Changing a nanobody against a lipoate-protein ligase

A phenylalanine on a strand of the target, lipoate-protein ligase from Thermoprotei, stands out among the charged residues and glycine-containing loops of the site examined here. Every structure and outcome below comes from computation, and none from measurement.

Target sequence: MVKCSSIRRLSGGKTVKVDLEVFDEEIKEIVISGDFFLYPEEYIHTIESELRGRKISEVTKILNTFKDRVEVVGASIEEFAEAISDAYNSCVSG

Starting nanobody: QVQLQESGGGLVQAGGSLRLSCAASGSLPDDVFMGWYRQAPGKQREFVAISDDDTTLYAGSVKGRFTISRDNAKNTVYLQMNSLEPEDTAVYYCNVWQTFLHYWGQGTQVTVSA

Numbering is sequential along each chain and follows no antibody scheme. All changes are in the binder, and each mutant is made from, and compared with, the best design so far.

F100L replaces an aromatic residue in CDR3 whose contacts are unknown, since the starting design cannot be placed reliably on the target. Which way, if any, does predicted binding move? Downward: it deteriorates. The mutant cannot be placed either, so no contacts explain the result.

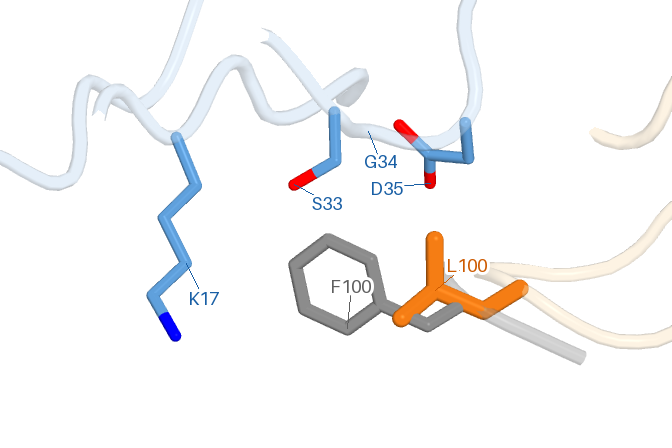
F100L is shown with target K17, S33, G34 and D35, with the old side chain gray, the new one orange and target residues blue. In every panel, a dashed line is a polar contact in that particular model; the description keeps to bonds found in a majority of the models.

V32E puts an acid at a CDR1 position with no known partner. Gain, loss or no change? A predicted loss. The binding mode remains uncertain, and so does the cause.

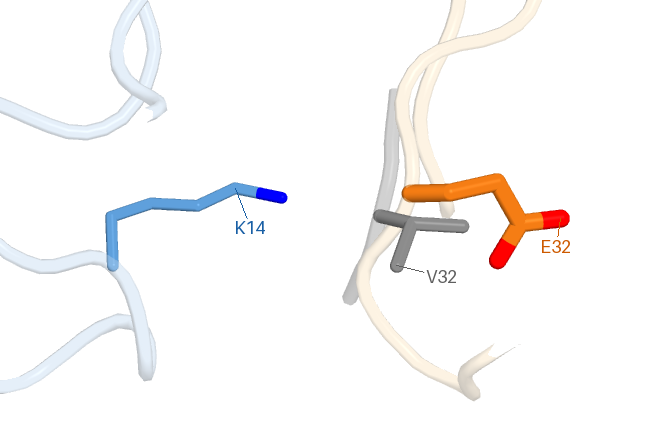
V32E is shown with target K14.

F33Y+F100I adds a hydroxyl in CDR1 and removes a ring in CDR3, where neither phenylalanine has established contacts. Does it reduce predicted binding? Yes, it does. With no dependable complex, neither change can be singled out.

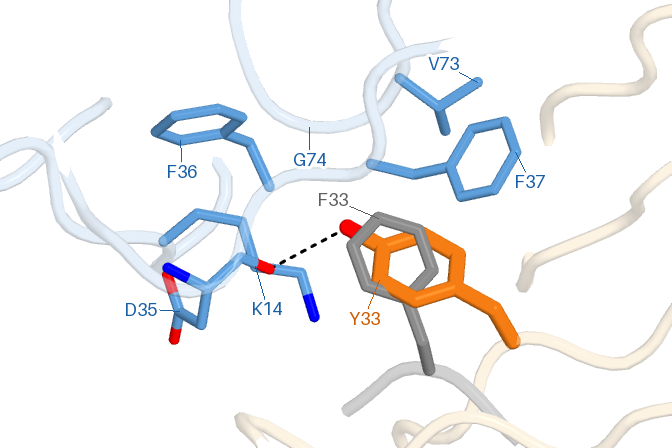
F33Y is shown with target K14, D35, F36, F37 and V73.

L57S swaps a CDR2 leucine, its partners also unknown, for a small polar residue. Is modelled binding increased, decreased or unchanged? Decreased. Lost hydrophobic surface may matter, but there is no trustworthy pose to confirm it.

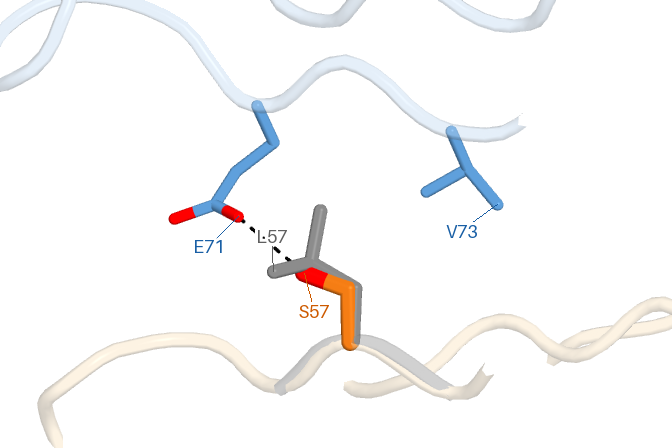
L57S is shown with target E71 and V73, with the old binder laid onto the new pose.

W97K exchanges a bulky CDR3 tryptophan, with no assignable contacts, for a flexible cation. Can it be regarded as beneficial? Yes, predicted binding improves, and W97K is carried forward. The binder now takes a defined position, with K97 against target F37 and in a salt bridge with target E41. Lysine plausibly suits this spot because its hydrocarbon stem can lie along a ring while its tip reaches an acid.

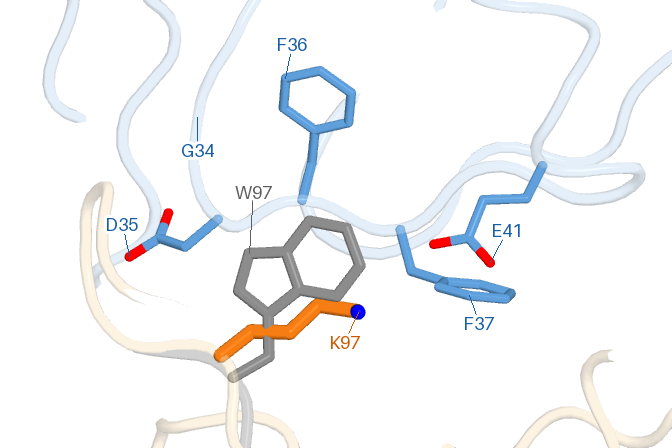
W97K is shown with target D35, F36, F37 and E41.

F33L+T55K+T99Y alters all three CDRs. Binder F33 rests against target K14, F36, F37 and V73, T55 touches target V73, and the T99 backbone hydrogen-bonds to target D35. In which direction does predicted binding go? Upward, and all three changes are kept. L33 and Y99 preserve the earlier contacts. K55 still touches V73 and adds a salt bridge to target E71 and a hydrogen bond to the target V72 backbone, while binder D52 settles against target K14. The reach and charge of lysine may help, though its contribution is not isolated.

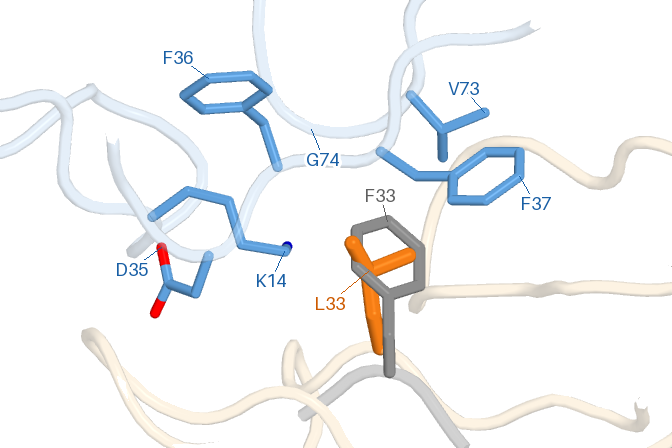
F33L is shown with target K14, F36, F37 and V73.

I50R+D52E+K55H reworks CDR2, where I50 touches target F37, D52 forms a salt bridge with target K14, and K55 engages target E71, V72 and V73. Is this a gain, a loss or neither? A large predicted loss. The binder no longer has a reliable placement. Arginine may be too bulky and polar beside the ring, or the other changes may upset the salt bridges.

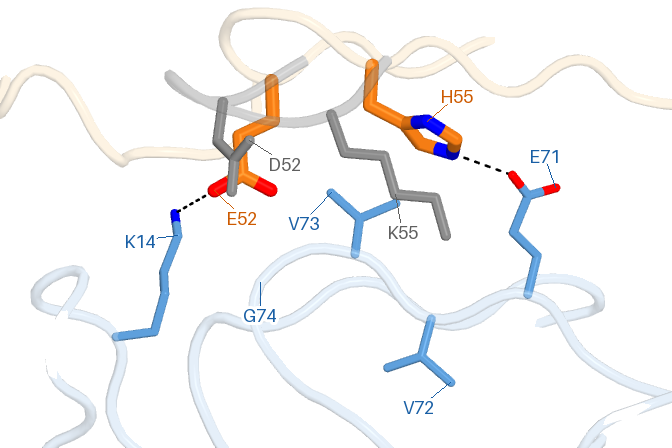
D52E+K55H is shown with target K14, E71, V72 and V73.

L57T shortens the CDR2 leucine that lies against target F37, Y39, E71 and V73. Does it weaken computed binding? Yes, it does. T57 hydrogen-bonds to target E71 but leaves the other partners, and binder D52 stops packing against target K14. The polar bond apparently cannot replace broad hydrophobic contact.

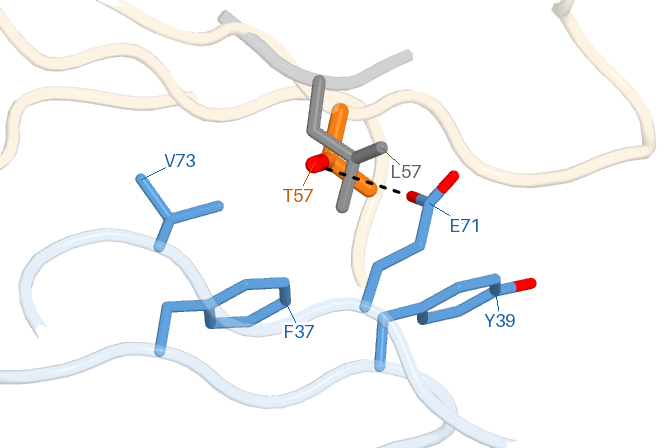
L57T is shown with target F37, Y39, E71 and V73.

D31N neutralizes a CDR1 residue whose backbone hydrogen-bonds to target K14. Should predicted binding be classed as increased, decreased or unchanged? Increased, and D31N joins the best design so far. N31 keeps that bond and adds one to the backbone of target G12. The likely reason is that an amide can donate a hydrogen bond to a carbonyl, which a charged aspartate side chain cannot.

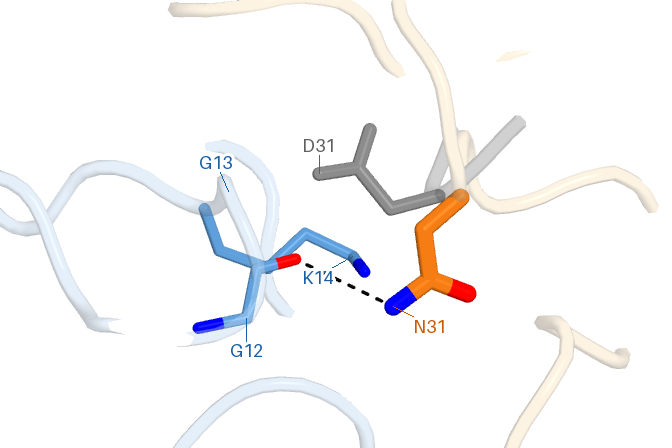
D31N is shown with target G12, G13 and K14.

K97N changes the CDR3 lysine, which by now lies against target D35 and F37. Is it beneficial for engaging the target? No, it is predicted to be detrimental. N97 touches only D35, and binder Y99 loses its backbone-to-backbone bond with that residue. Asparagine probably lacks the length to reach the ring, as well as the charge to complement nearby acids.

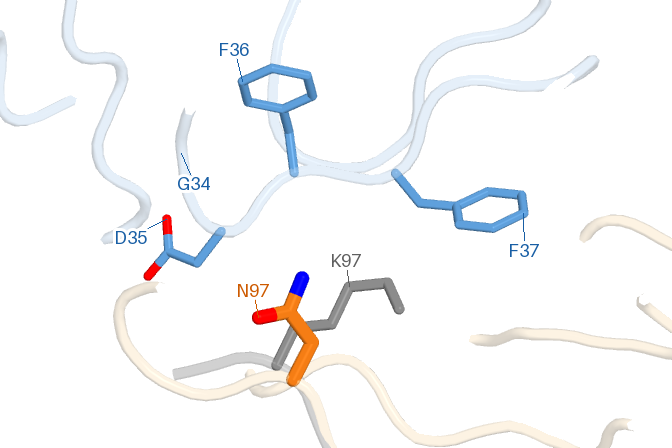
K97N is shown with target G34, D35, F36 and F37.

I50L+L57M reshapes two hydrophobic CDR2 residues: I50 touches target F37, and L57 touches target F37, Y39, E71 and V73. Which way does modelled binding shift? Downward. L50 and binder D52 gain contact with target V73, but M57 and binder L33 lose it. Binder K55 also loses its bond to target V72, and K97 leaves target F37. Even conservative swaps seem able to unsettle the neighboring fit.

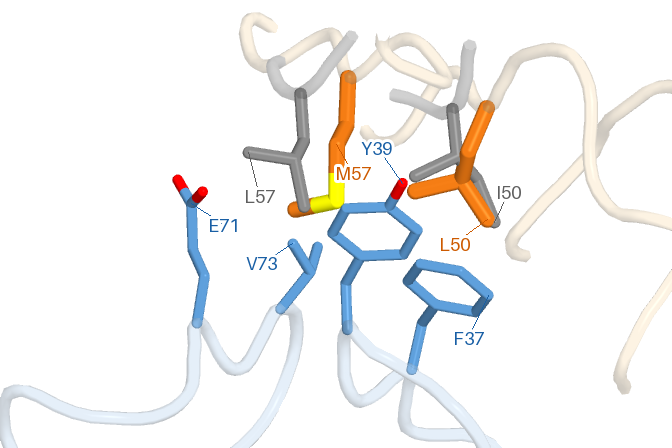
I50L+L57M is shown with target F37, Y39, E71 and V73.

V32N+I50P changes a CDR1 valine with no lasting target contact and the isoleucine beside target F37. Gain, loss or no change? A predicted gain, and both changes are carried forward. N32 grazes target G12, and P50 still meets F37. Binder P29 now touches target G12, N31 moves its hydrogen bond from there to target S11, and L33 trades target F37 for G74. Binder Y37 loses a hydrogen bond to target E41. These mixed shifts offer no clear explanation.

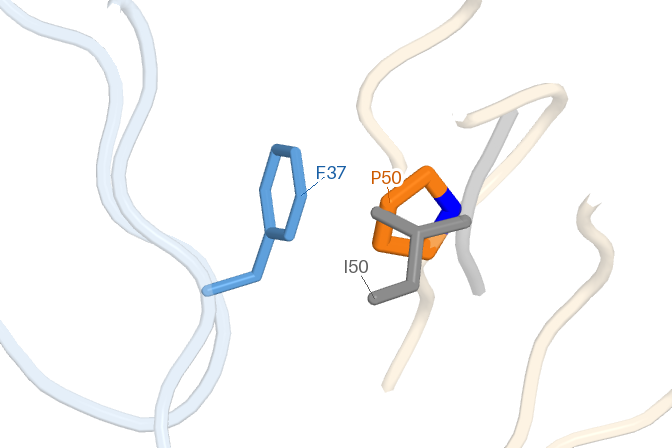
I50P is shown with target F37.

N32R+P50G revisits those positions, one brushing target G12 and the other resting on target F37. Does it reduce predicted binding? No, it increases it, and the mutant becomes the best design so far. R32 and G50 only skim the same partners. However, binder L33 gains target D35 and F37 while leaving G74, and the backbone of binder F47 bonds to target E41. The N31 bond to target S11 and the K55 salt bridge to target E71 disappear. Glycine may give the target ring room to settle among other binder residues, although arginine could also contribute.

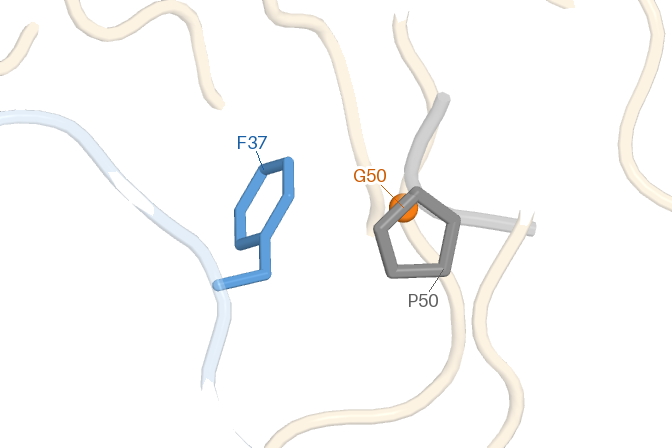
P50G is shown with target F37.

Y99G+H102R alters CDR3. Y99 touches target G13 and bonds through its backbone to target G13 and D35, while H102 hydrogen-bonds to target D35 and the G34 backbone. Is expected binding increased, decreased or unchanged? Greatly decreased. R102 keeps the G34 bond and forms a salt bridge with D35, but G99 loses G13. Binder P29 leaves target G12, and D52 separates from target K14. Glycine may loosen the loop, or arginine may displace it.

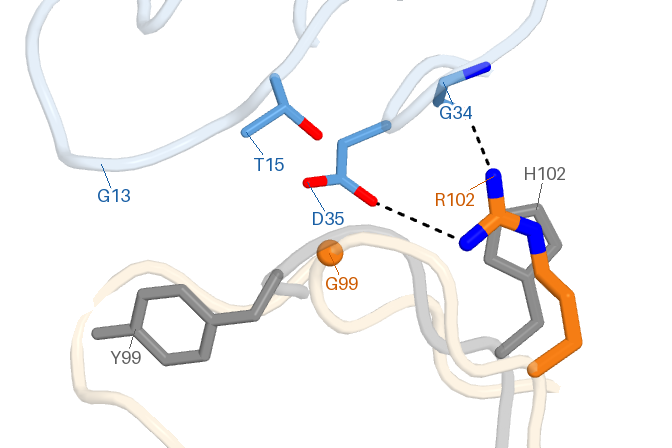
Y99G+H102R is shown with target G13, T15, G34 and D35.

D52W+H102D replaces the CDR2 aspartate that pairs with target K14 and touches V73, along with the histidine bonded to target G34 and D35. Can this count as beneficial? No, it is strongly detrimental to predicted binding. W52 contacts target K14, V73 and G74 but cannot form a salt bridge, and D102 has no stable partner. Binder P29 and Y99 also lose links to target G12 and G13. The missing charge pair and repulsion from target D35 are both plausible causes.

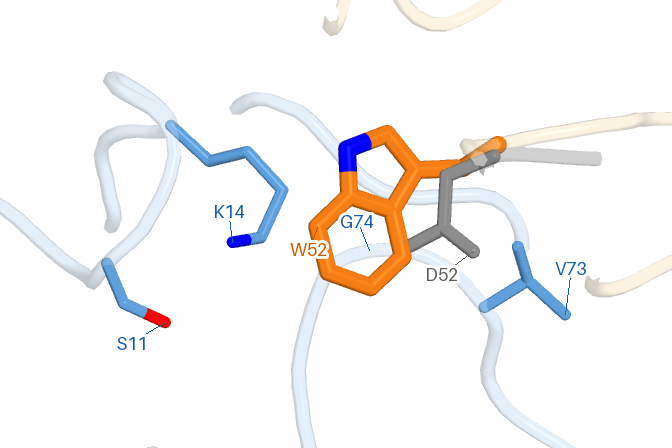
D52W is shown with target S11, K14, V73 and G74.

P29S+Y99G changes the CDR1 proline lying on target G12 and the tyrosine engaging target G13 and D35. What direction does predicted binding take? Sharply downward. S29 makes no lasting contact, and G99 bonds to D35 but leaves G13, which binder N31 picks up. Binder D52 again parts from target K14. Seeing this in both Y99G mutants suggests that tyrosine helps organize the interface, though Y99G is never tested alone.

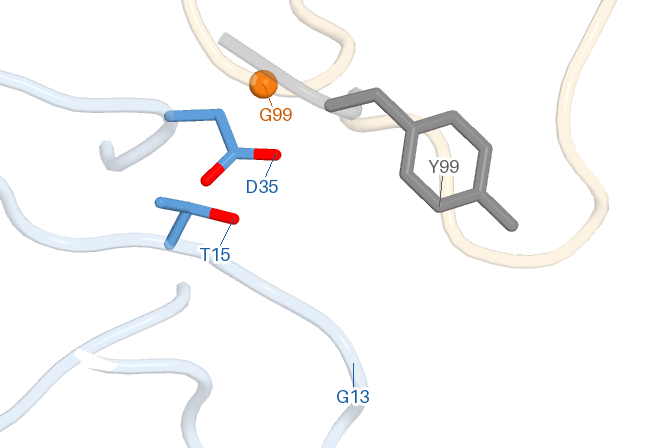
Y99G is shown with target G13, T15 and D35.

P29L+L57I replaces the same proline on target G12 and the leucine that now spans target F37, L38, Y39, E71 and V73. Gain, loss or no change? A computed loss. L29 has no steady partner, and I57 trades target Y39 for V72. Binder K55 bonds to target V72 and K63 pairs with target E71, but N31 and D52 each lose a contact with target K14. Either lost proline rigidity or altered branching at position 57 could be responsible.

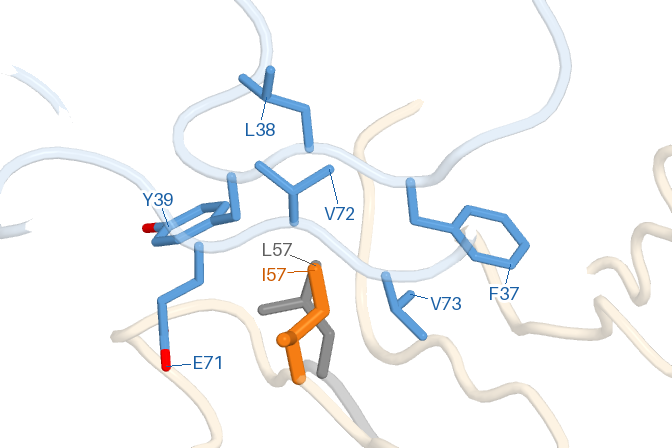
L57I is shown with target F37, L38, Y39, E71, V72 and V73.

L33K puts a charge on the CDR1 residue nestled among target K14, D35, F36, F37 and V73. Does it reduce predicted binding? Yes, by a large margin. K33 keeps F37, forms a salt bridge with D35 and bonds to the target G13 backbone, but leaves K14, F36 and V73. Binder N31 and D52 also lose contacts with target K14. A cation probably fits poorly in a largely nonpolar space bordered by another lysine.

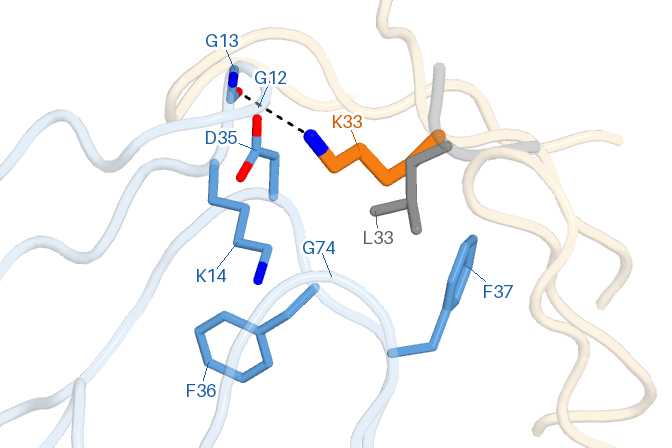
L33K is shown with target G13, K14, D35, F36 and F37.

H102E puts an acid in place of the CDR3 histidine bonded to target G34 and D35. Is modelled binding increased, decreased or unchanged? Decreased. E102 makes no persistent contact, and binder P29, D52 and Y99 lose links to target G12, K14 and G13, respectively. Like aspartate here, glutamate cannot donate the hydrogen bonds and is probably repelled by D35.

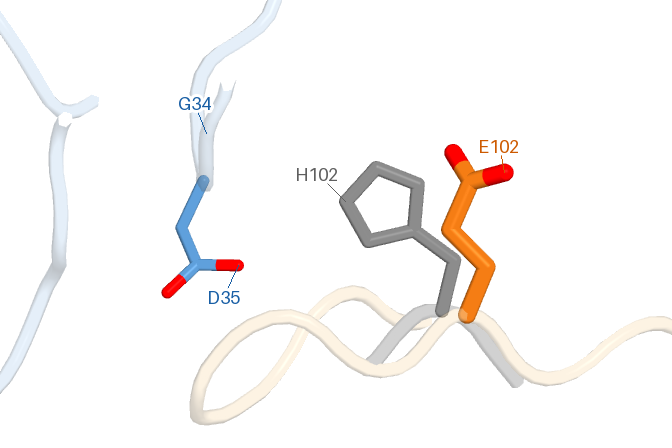
H102E is shown with target G34 and D35.

The best design overall is the one reached with N32R+P50G. It carries D31N+V32R+F33L+I50G+T55K+W97K+T99Y relative to the start, is predicted to bind far better, and has a confidently modelled interface.

Final sequence: QVQLQESGGGLVQAGGSLRLSCAASGSLPDNRLMGWYRQAPGKQREFVAGSDDDKTLYAGSVKGRFTISRDNAKNTVYLQMNSLEPEDTAVYYCNVKQYFLHYWGQGTQVTVSA

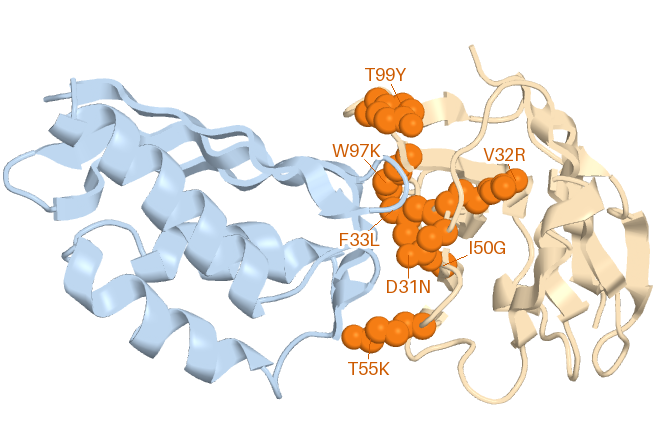
The whole final complex is shown with the target pale blue, the binder pale orange and the side chains that differ from the start as orange spheres.

The predictions favor a binder that covers target F37, Y39 and V73 with well-fitted hydrophobic groups: leucines at binder positions 33 and 57, supported by framework Y37 and F47. Lysine suits position 97, alongside target D35 to F37. A small residue at 50 and lysine at 55 accompany gains, though only in combination with other changes.

Around this center, they favor an amide at binder position 31, aspartate at 52 to pair with target K14, and histidine at 102 to bond with target G34 and D35. Binder P29 and Y99 appear to hold the target loop at G12 and G13. They disfavor lysine at 33, short polar residues at 57 or 97, acids at 102 and probably glycine at 99. A new salt bridge or hydrogen bond often fails to improve predicted binding when it comes at the cost of the surrounding fit.